# Nanobody design against a bacterial DUF2769 domain-containing protein

Target, a bacterial DUF2769 domain-containing protein: MNQTTDVKVPFTRPNAKKCICWKCPVQADSECIEKNAEKMGEVMTTNFFEPDIIPGLYCSSGVAFCKDIDTSRPCICPECPVFIEYGLEKCHPTHHYCKNGRAICPF

Starting nanobody, numbered sequentially along the chain: QVQLQESGGGLVQAGGSLRLSCAASGNTFGIDAMGWYRQAPGKEREFVAGILDDRTWYADSVKGRFTISRDNAKNTVYLQMNSLKPEDTAVYYCAALDDETDYTYWGQGTQVTVSS

Every structure and binding outcome described here came from computation, and none was measured experimentally.

## 1. Y58F and D99I

Binder Tyr58 in CDR2 only grazed target Glu38, while Asp99 in CDR3 formed a salt bridge with target Lys17. With both replaced, the nanobody was expected to be a weaker binder than the starting design. No reliable pose emerged. Losing the charge pair was a plausible cause, though neither mutation was tested alone.

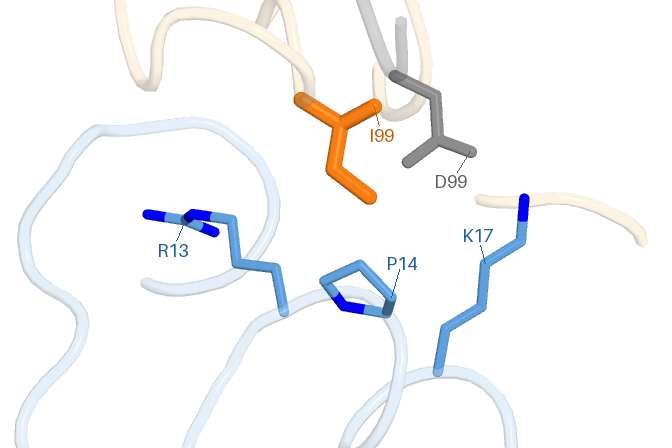
D99I near target Arg13, Pro14 and Lys17, with the old side chain gray, the new one orange and target residues blue. These views use one predicted model apiece and draw its polar contacts as dashes; a bond that most other predictions lack is treated as absent in the text.

## 2. T104V

Thr104 in CDR3 rested against target Thr46 and hydrogen-bonded to the backbone of target Asn47. The valine variant was expected to be a weaker binder and could not be placed confidently. Valine has threonine's shape without its hydroxyl, suggesting that the hydrogen bond mattered.

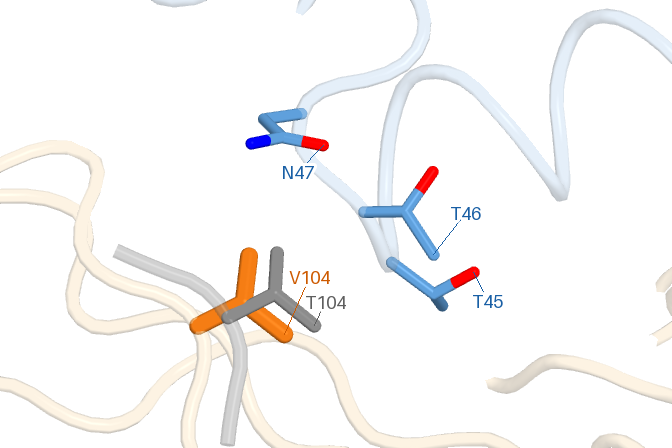
T104V beside target Thr45, Thr46 and Asn47.

## 3. D32N and G35E

In CDR1, Asp32 paired with target Lys17, and Gly35 lightly touched target Thr45. A far weaker binder was expected from this step, and its pose was uncertain. Asparagine removed a charge, and glutamate may have crowded a site that suited glycine.

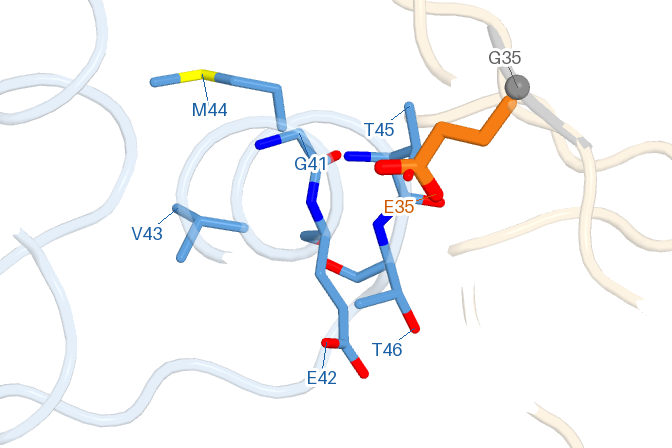
G35E laid onto the parent's pose, near target Gly41 to Thr46.

## 4. A33P

Binder Ala33 lay against target Met44. Proline here was expected to give a weaker binder. No dependable complex was modelled, but proline's restricted backbone and missing amide hydrogen may have distorted CDR1.

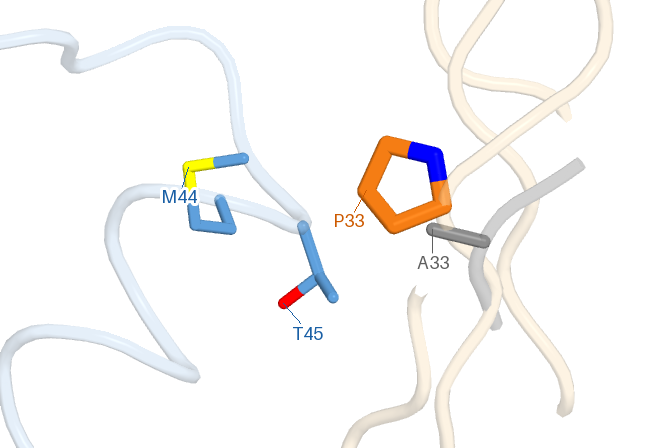
A33P beside target Met44 and Thr45.

## 5. M34P

Binder Met34 made only marginal contact with target Thr45. The mutant was expected to be a weaker binder and had no clear pose. So little contact did not explain the result. This side chain usually points into the nanobody core, so proline may have disturbed the fold.

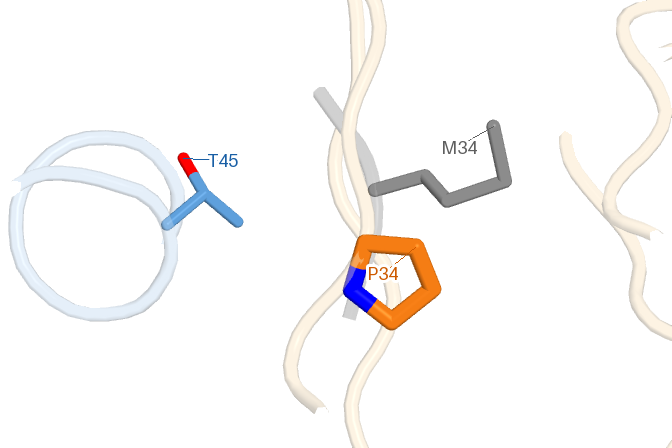
M34P near target Thr45.

## 6. W57F

Trp57 in CDR2 covered Ala37, Met40, Gly41 and Met44 on a target helix. With phenylalanine, the design was expected to be a stronger binder, and it became the parent sequence. Phe57 kept all those partners except Ala37, and binder Leu52 gained contact with target Met44. The smaller ring may have preserved the hydrophobic packing while letting neighboring residues settle closer.

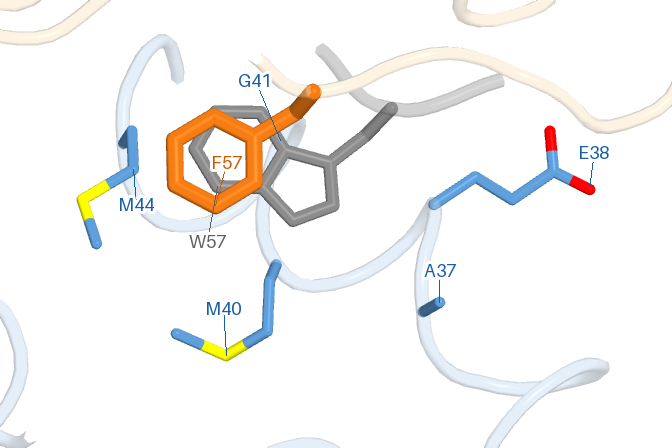
W57F against target Ala37, Met40, Gly41 and Met44.

## 7. A96I

Ala96, at the base of CDR3, just reached target Thr45. Isoleucine was expected to make a far weaker binder than the new parent sequence. The complex was not confidently predicted; a bulky, branched side chain perhaps lacked room here.

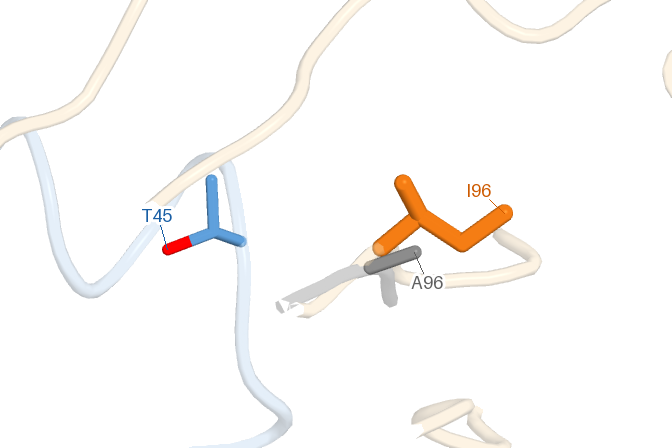
A96I near target Thr45.

## 8. A96D and L97Y

Binder Ala96 grazed target Thr45, whereas binder Leu97 contacted target Arg13 and Met44 through Asn47. The double mutant was expected to be a weaker binder, with no trustworthy pose. Either a partly buried charge or an oversized ring could have been responsible.

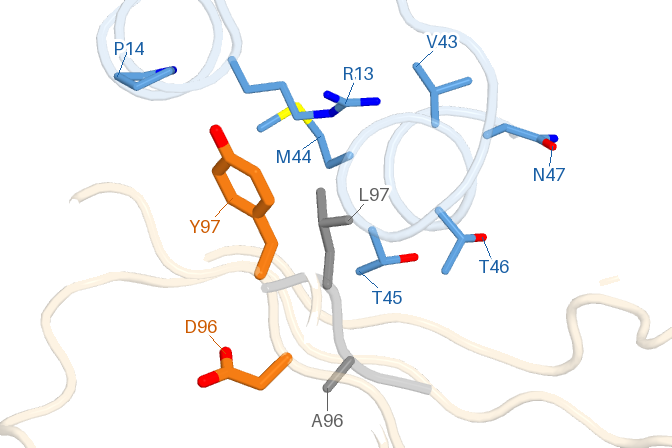
L97Y and A96D near target Arg13 and Met44 to Asn47.

## 9. M34F, G35N and T104R

Binder Met34 and Gly35 both skimmed target Thr45, and binder Thr104 engaged target Thr46 and the Asn47 backbone. Together, the mutations were expected to yield a far weaker binder. No pose was reliable. Every side chain grew, so crowding was plausible, as was loss of the threonine hydroxyl implicated in step 2.

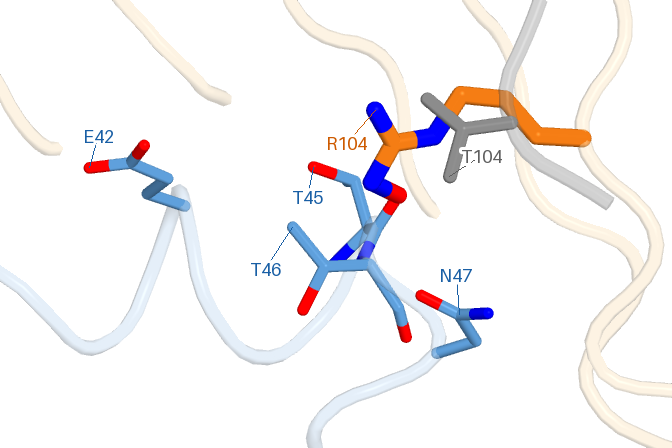
T104R near target Glu42, Thr45, Thr46 and Asn47.

## 10. D32H

This step changed only binder Asp32, a salt-bridge partner of target Lys17. The result was expected to be a far weaker binder, and its placement was unresolved. Histidine is larger and mostly neutral, so it probably complemented the lysine poorly.

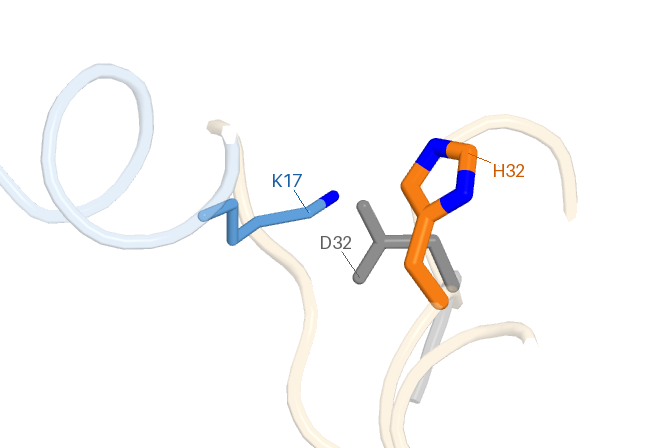
D32H beside target Lys17.

## 11. D102W and T104Q

In CDR3, Asp102 formed a salt bridge with target Arg13, while Thr104 held target Thr46 and the Asn47 backbone. Replacing both was expected to produce a far weaker binder. No convincing complex emerged. The lost acid, glutamine's longer reach or both may have disrupted these polar contacts.

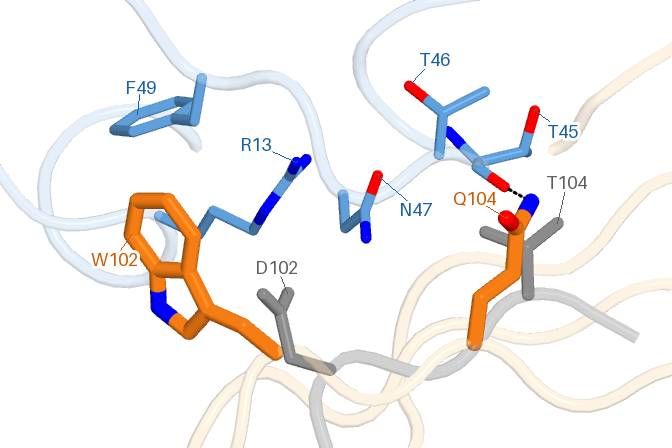
T104Q and D102W near target Arg13, Thr46, Asn47 and Phe49.

## 12. R55G and L97P

Binder Arg55 leaned on target Trp22, and binder Leu97 touched target Arg13 and Met44 through Asn47. This variant was expected to be a stronger binder and took over as the parent sequence.

Gly55 scarcely reached Trp22, and Pro97 contacted only target Thr45 and Thr46. However, binder Leu52 and Asp54 now met Trp22, and Asp54 formed a salt bridge with target Lys23. Binder Asp32 and Leu52 lost their contacts with target Lys17, as did binder Ala33 with target Met44. Glycine may have let CDR2 rearrange while proline stiffened CDR3, but their contributions could not be separated.

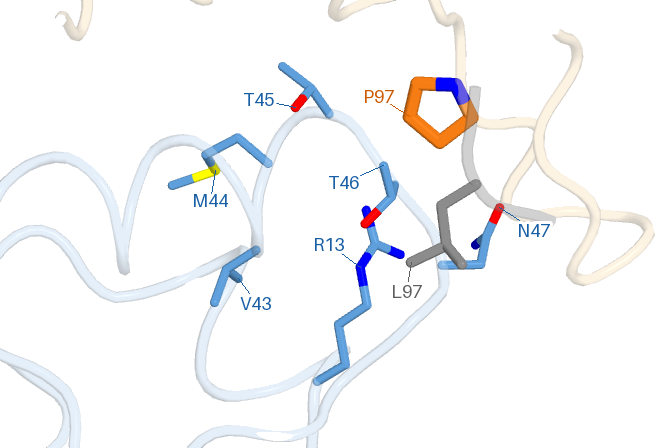
L97P near target Arg13 and Met44 to Asn47.

## 13. F57S, A96H and Y103H

Binder Phe57 covered target Trp22, Met40, Gly41 and Met44. In CDR3, Ala96 grazed target Thr45, and the Tyr103 backbone hydrogen-bonded to target Asn47. A far weaker binder was expected after these mutations, and no pose was dependable. Removing the ring from the hydrophobic patch was a likely cost, although either histidine could have contributed.

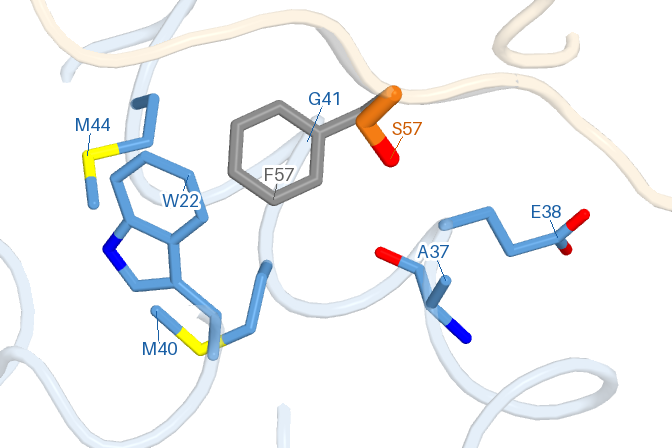
F57S laid onto the parent's pose, near target Trp22, Met40, Gly41 and Met44.

## 14. L52Y, D53E and T101E

Binder Leu52 sat against target Trp22 and Met44, while binder Asp53 and Thr101 had no consistent target partner. The triple mutant was expected to be a stronger binder and was carried forward as the parent sequence.

Tyr52 kept leucine's partners and added target Lys17. Glu53 formed a salt bridge with target Lys23, while binder Asp54 lost its hold on that lysine and Trp22. The contacts of binder Asp32 with Lys17 and binder Ala33 with Met44 returned, and the binder's Thr104 backbone gained a hydrogen bond to target Asn47. The broader ring and longer acid may have improved reach. Glu101 made no steady contact, leaving its role unclear.

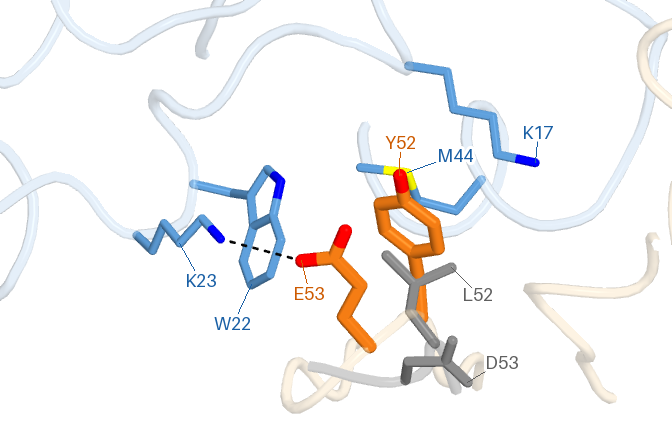
L52Y and D53E with target Lys17, Trp22, Lys23 and Met44.

## 15. D32I, P97M and D99Y

On the binder, Asp32 paired with target Lys17, Pro97 rested on target Thr45 and Thr46, and Asp99 bridged target Arg13 and Lys17. Changing all three was expected to leave a far weaker binder. It could not be positioned reliably, possibly because two acids facing this basic patch were gone.

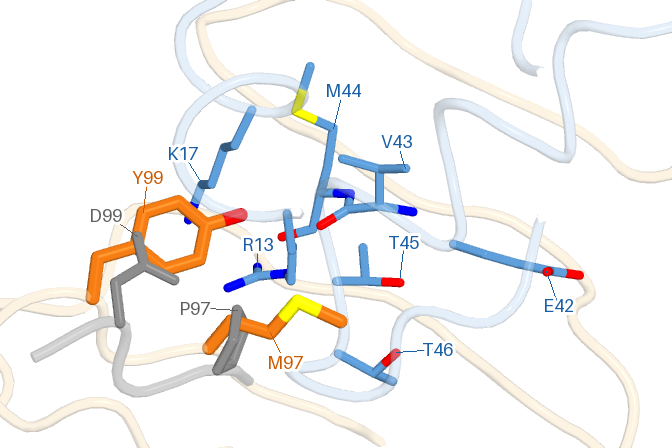
P97M and D99Y laid onto the parent's pose, near target Arg13, Lys17, Thr45 and Thr46.

## 16. Y52L, G55S and P97R

Binder Tyr52 contacted target Lys17, Trp22 and Met44, binder Gly55 brushed Trp22, and binder Pro97 met target Thr45 and Thr46. This combination was expected to be a far weaker binder.

Leu52 retained only Met44, and Ser55 hydrogen-bonded to Trp22. Arg97 spread over target Met44 through Asn47 and hydrogen-bonded to Asn47, but sat near the positive target Arg13. Binder Asp60 also approached a like charge, target Glu34. The binder lost its Glu53 salt bridge and the backbone hydrogen bonds from Asp102 and Thr104 to Asn47, although Thr104 gained a bond to the target's Thr45 backbone. Repulsion and lost pairings probably outweighed the additions.

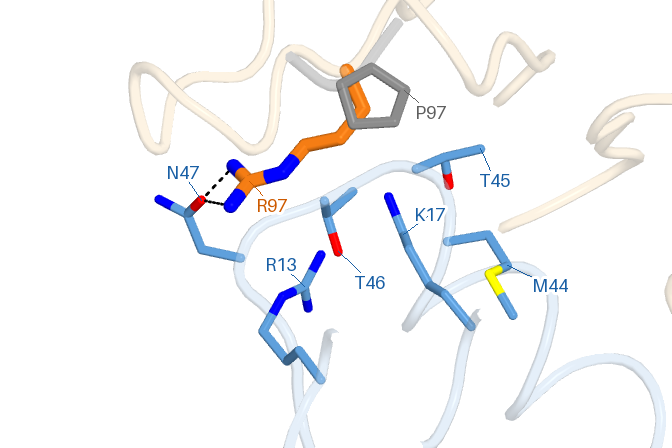
P97R near target Arg13, Lys17 and Met44 to Asn47.

## 17. D54W, A59K and A95T

Binder Asp54, Ala59 and Ala95 made glancing contact with target Trp22, Glu38 and Thr45, respectively. Their replacement was expected to give a far weaker binder than the parent sequence.

Trp54 lay against target Trp22 and Lys23, Lys59 met Glu38, and Thr95 hydrogen-bonded to the Thr45 backbone. Binder Tyr52 gained a hydrogen bond to Trp22 but left target Lys17. The binder also lost the Glu53 salt bridge and the Thr104 backbone bond to target Asn47. The new contacts may have displaced more useful ones.

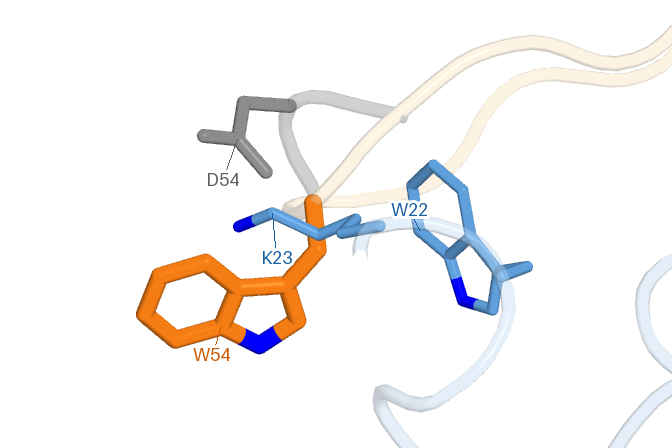
D54W near target Trp22 and Lys23, with the old binder laid onto the new pose.

## Final design

The best design came from step 14 and carried L52Y, D53E, R55G, W57F, L97P and T101E. It was expected to be a far stronger binder than the start, with moderate confidence in its predicted interface.

Final sequence: QVQLQESGGGLVQAGGSLRLSCAASGNTFGIDAMGWYRQAPGKEREFVAGIYEDGTFYADSVKGRFTISRDNAKNTVYLQMNSLKPEDTAVYYCAAPDDEEDYTYWGQGTQVTVSS

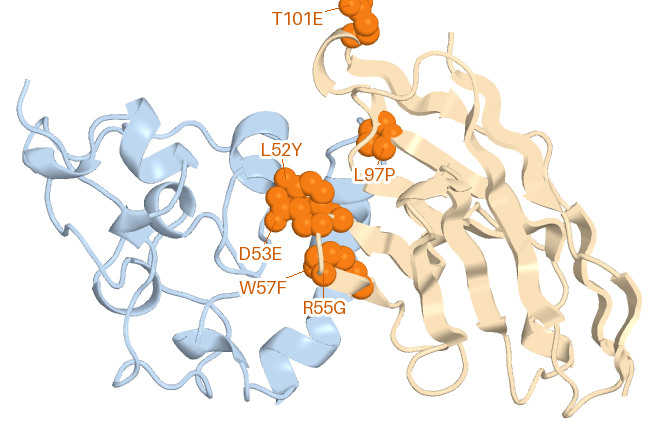
The final complex, with the target pale blue, the binder pale orange and side chains that differ from the start as orange spheres.

## What the predictions favored

The predictions favored acids opposite the target's basic residues: binder Asp32 at Lys17, Asp99 at Arg13 and Lys17, and Glu53 at Lys23. Every variant replacing Asp32 or Asp99 fared worse, although step 12 improved without the Asp32 salt bridge.

The target's hydrophobic patch of Trp22, Met40 and Met44 suited binder Tyr52 and Phe57, with small Ala33 alongside. Phenylalanine over tryptophan at position 57 was the only gain isolated by a single mutation. Target Thr45 to Asn47 suited compact Pro97 and hydrogen bonds from Asp102 and Thr104 in CDR3. Framework residues completed the modelled interface, with Tyr37 and Trp106 at the target's threonines, and Phe47, Asp60 and Lys63 along its acidic helix.

The predictions argued against proline at binder positions 33 and 34, larger residues at 96 and replacing Thr104. Combined mutations suggested, less firmly, keeping Gly35 and avoiding a positive charge at 97 near target Arg13. Extra contacts were not favored when existing salt bridges and backbone hydrogen bonds were lost together.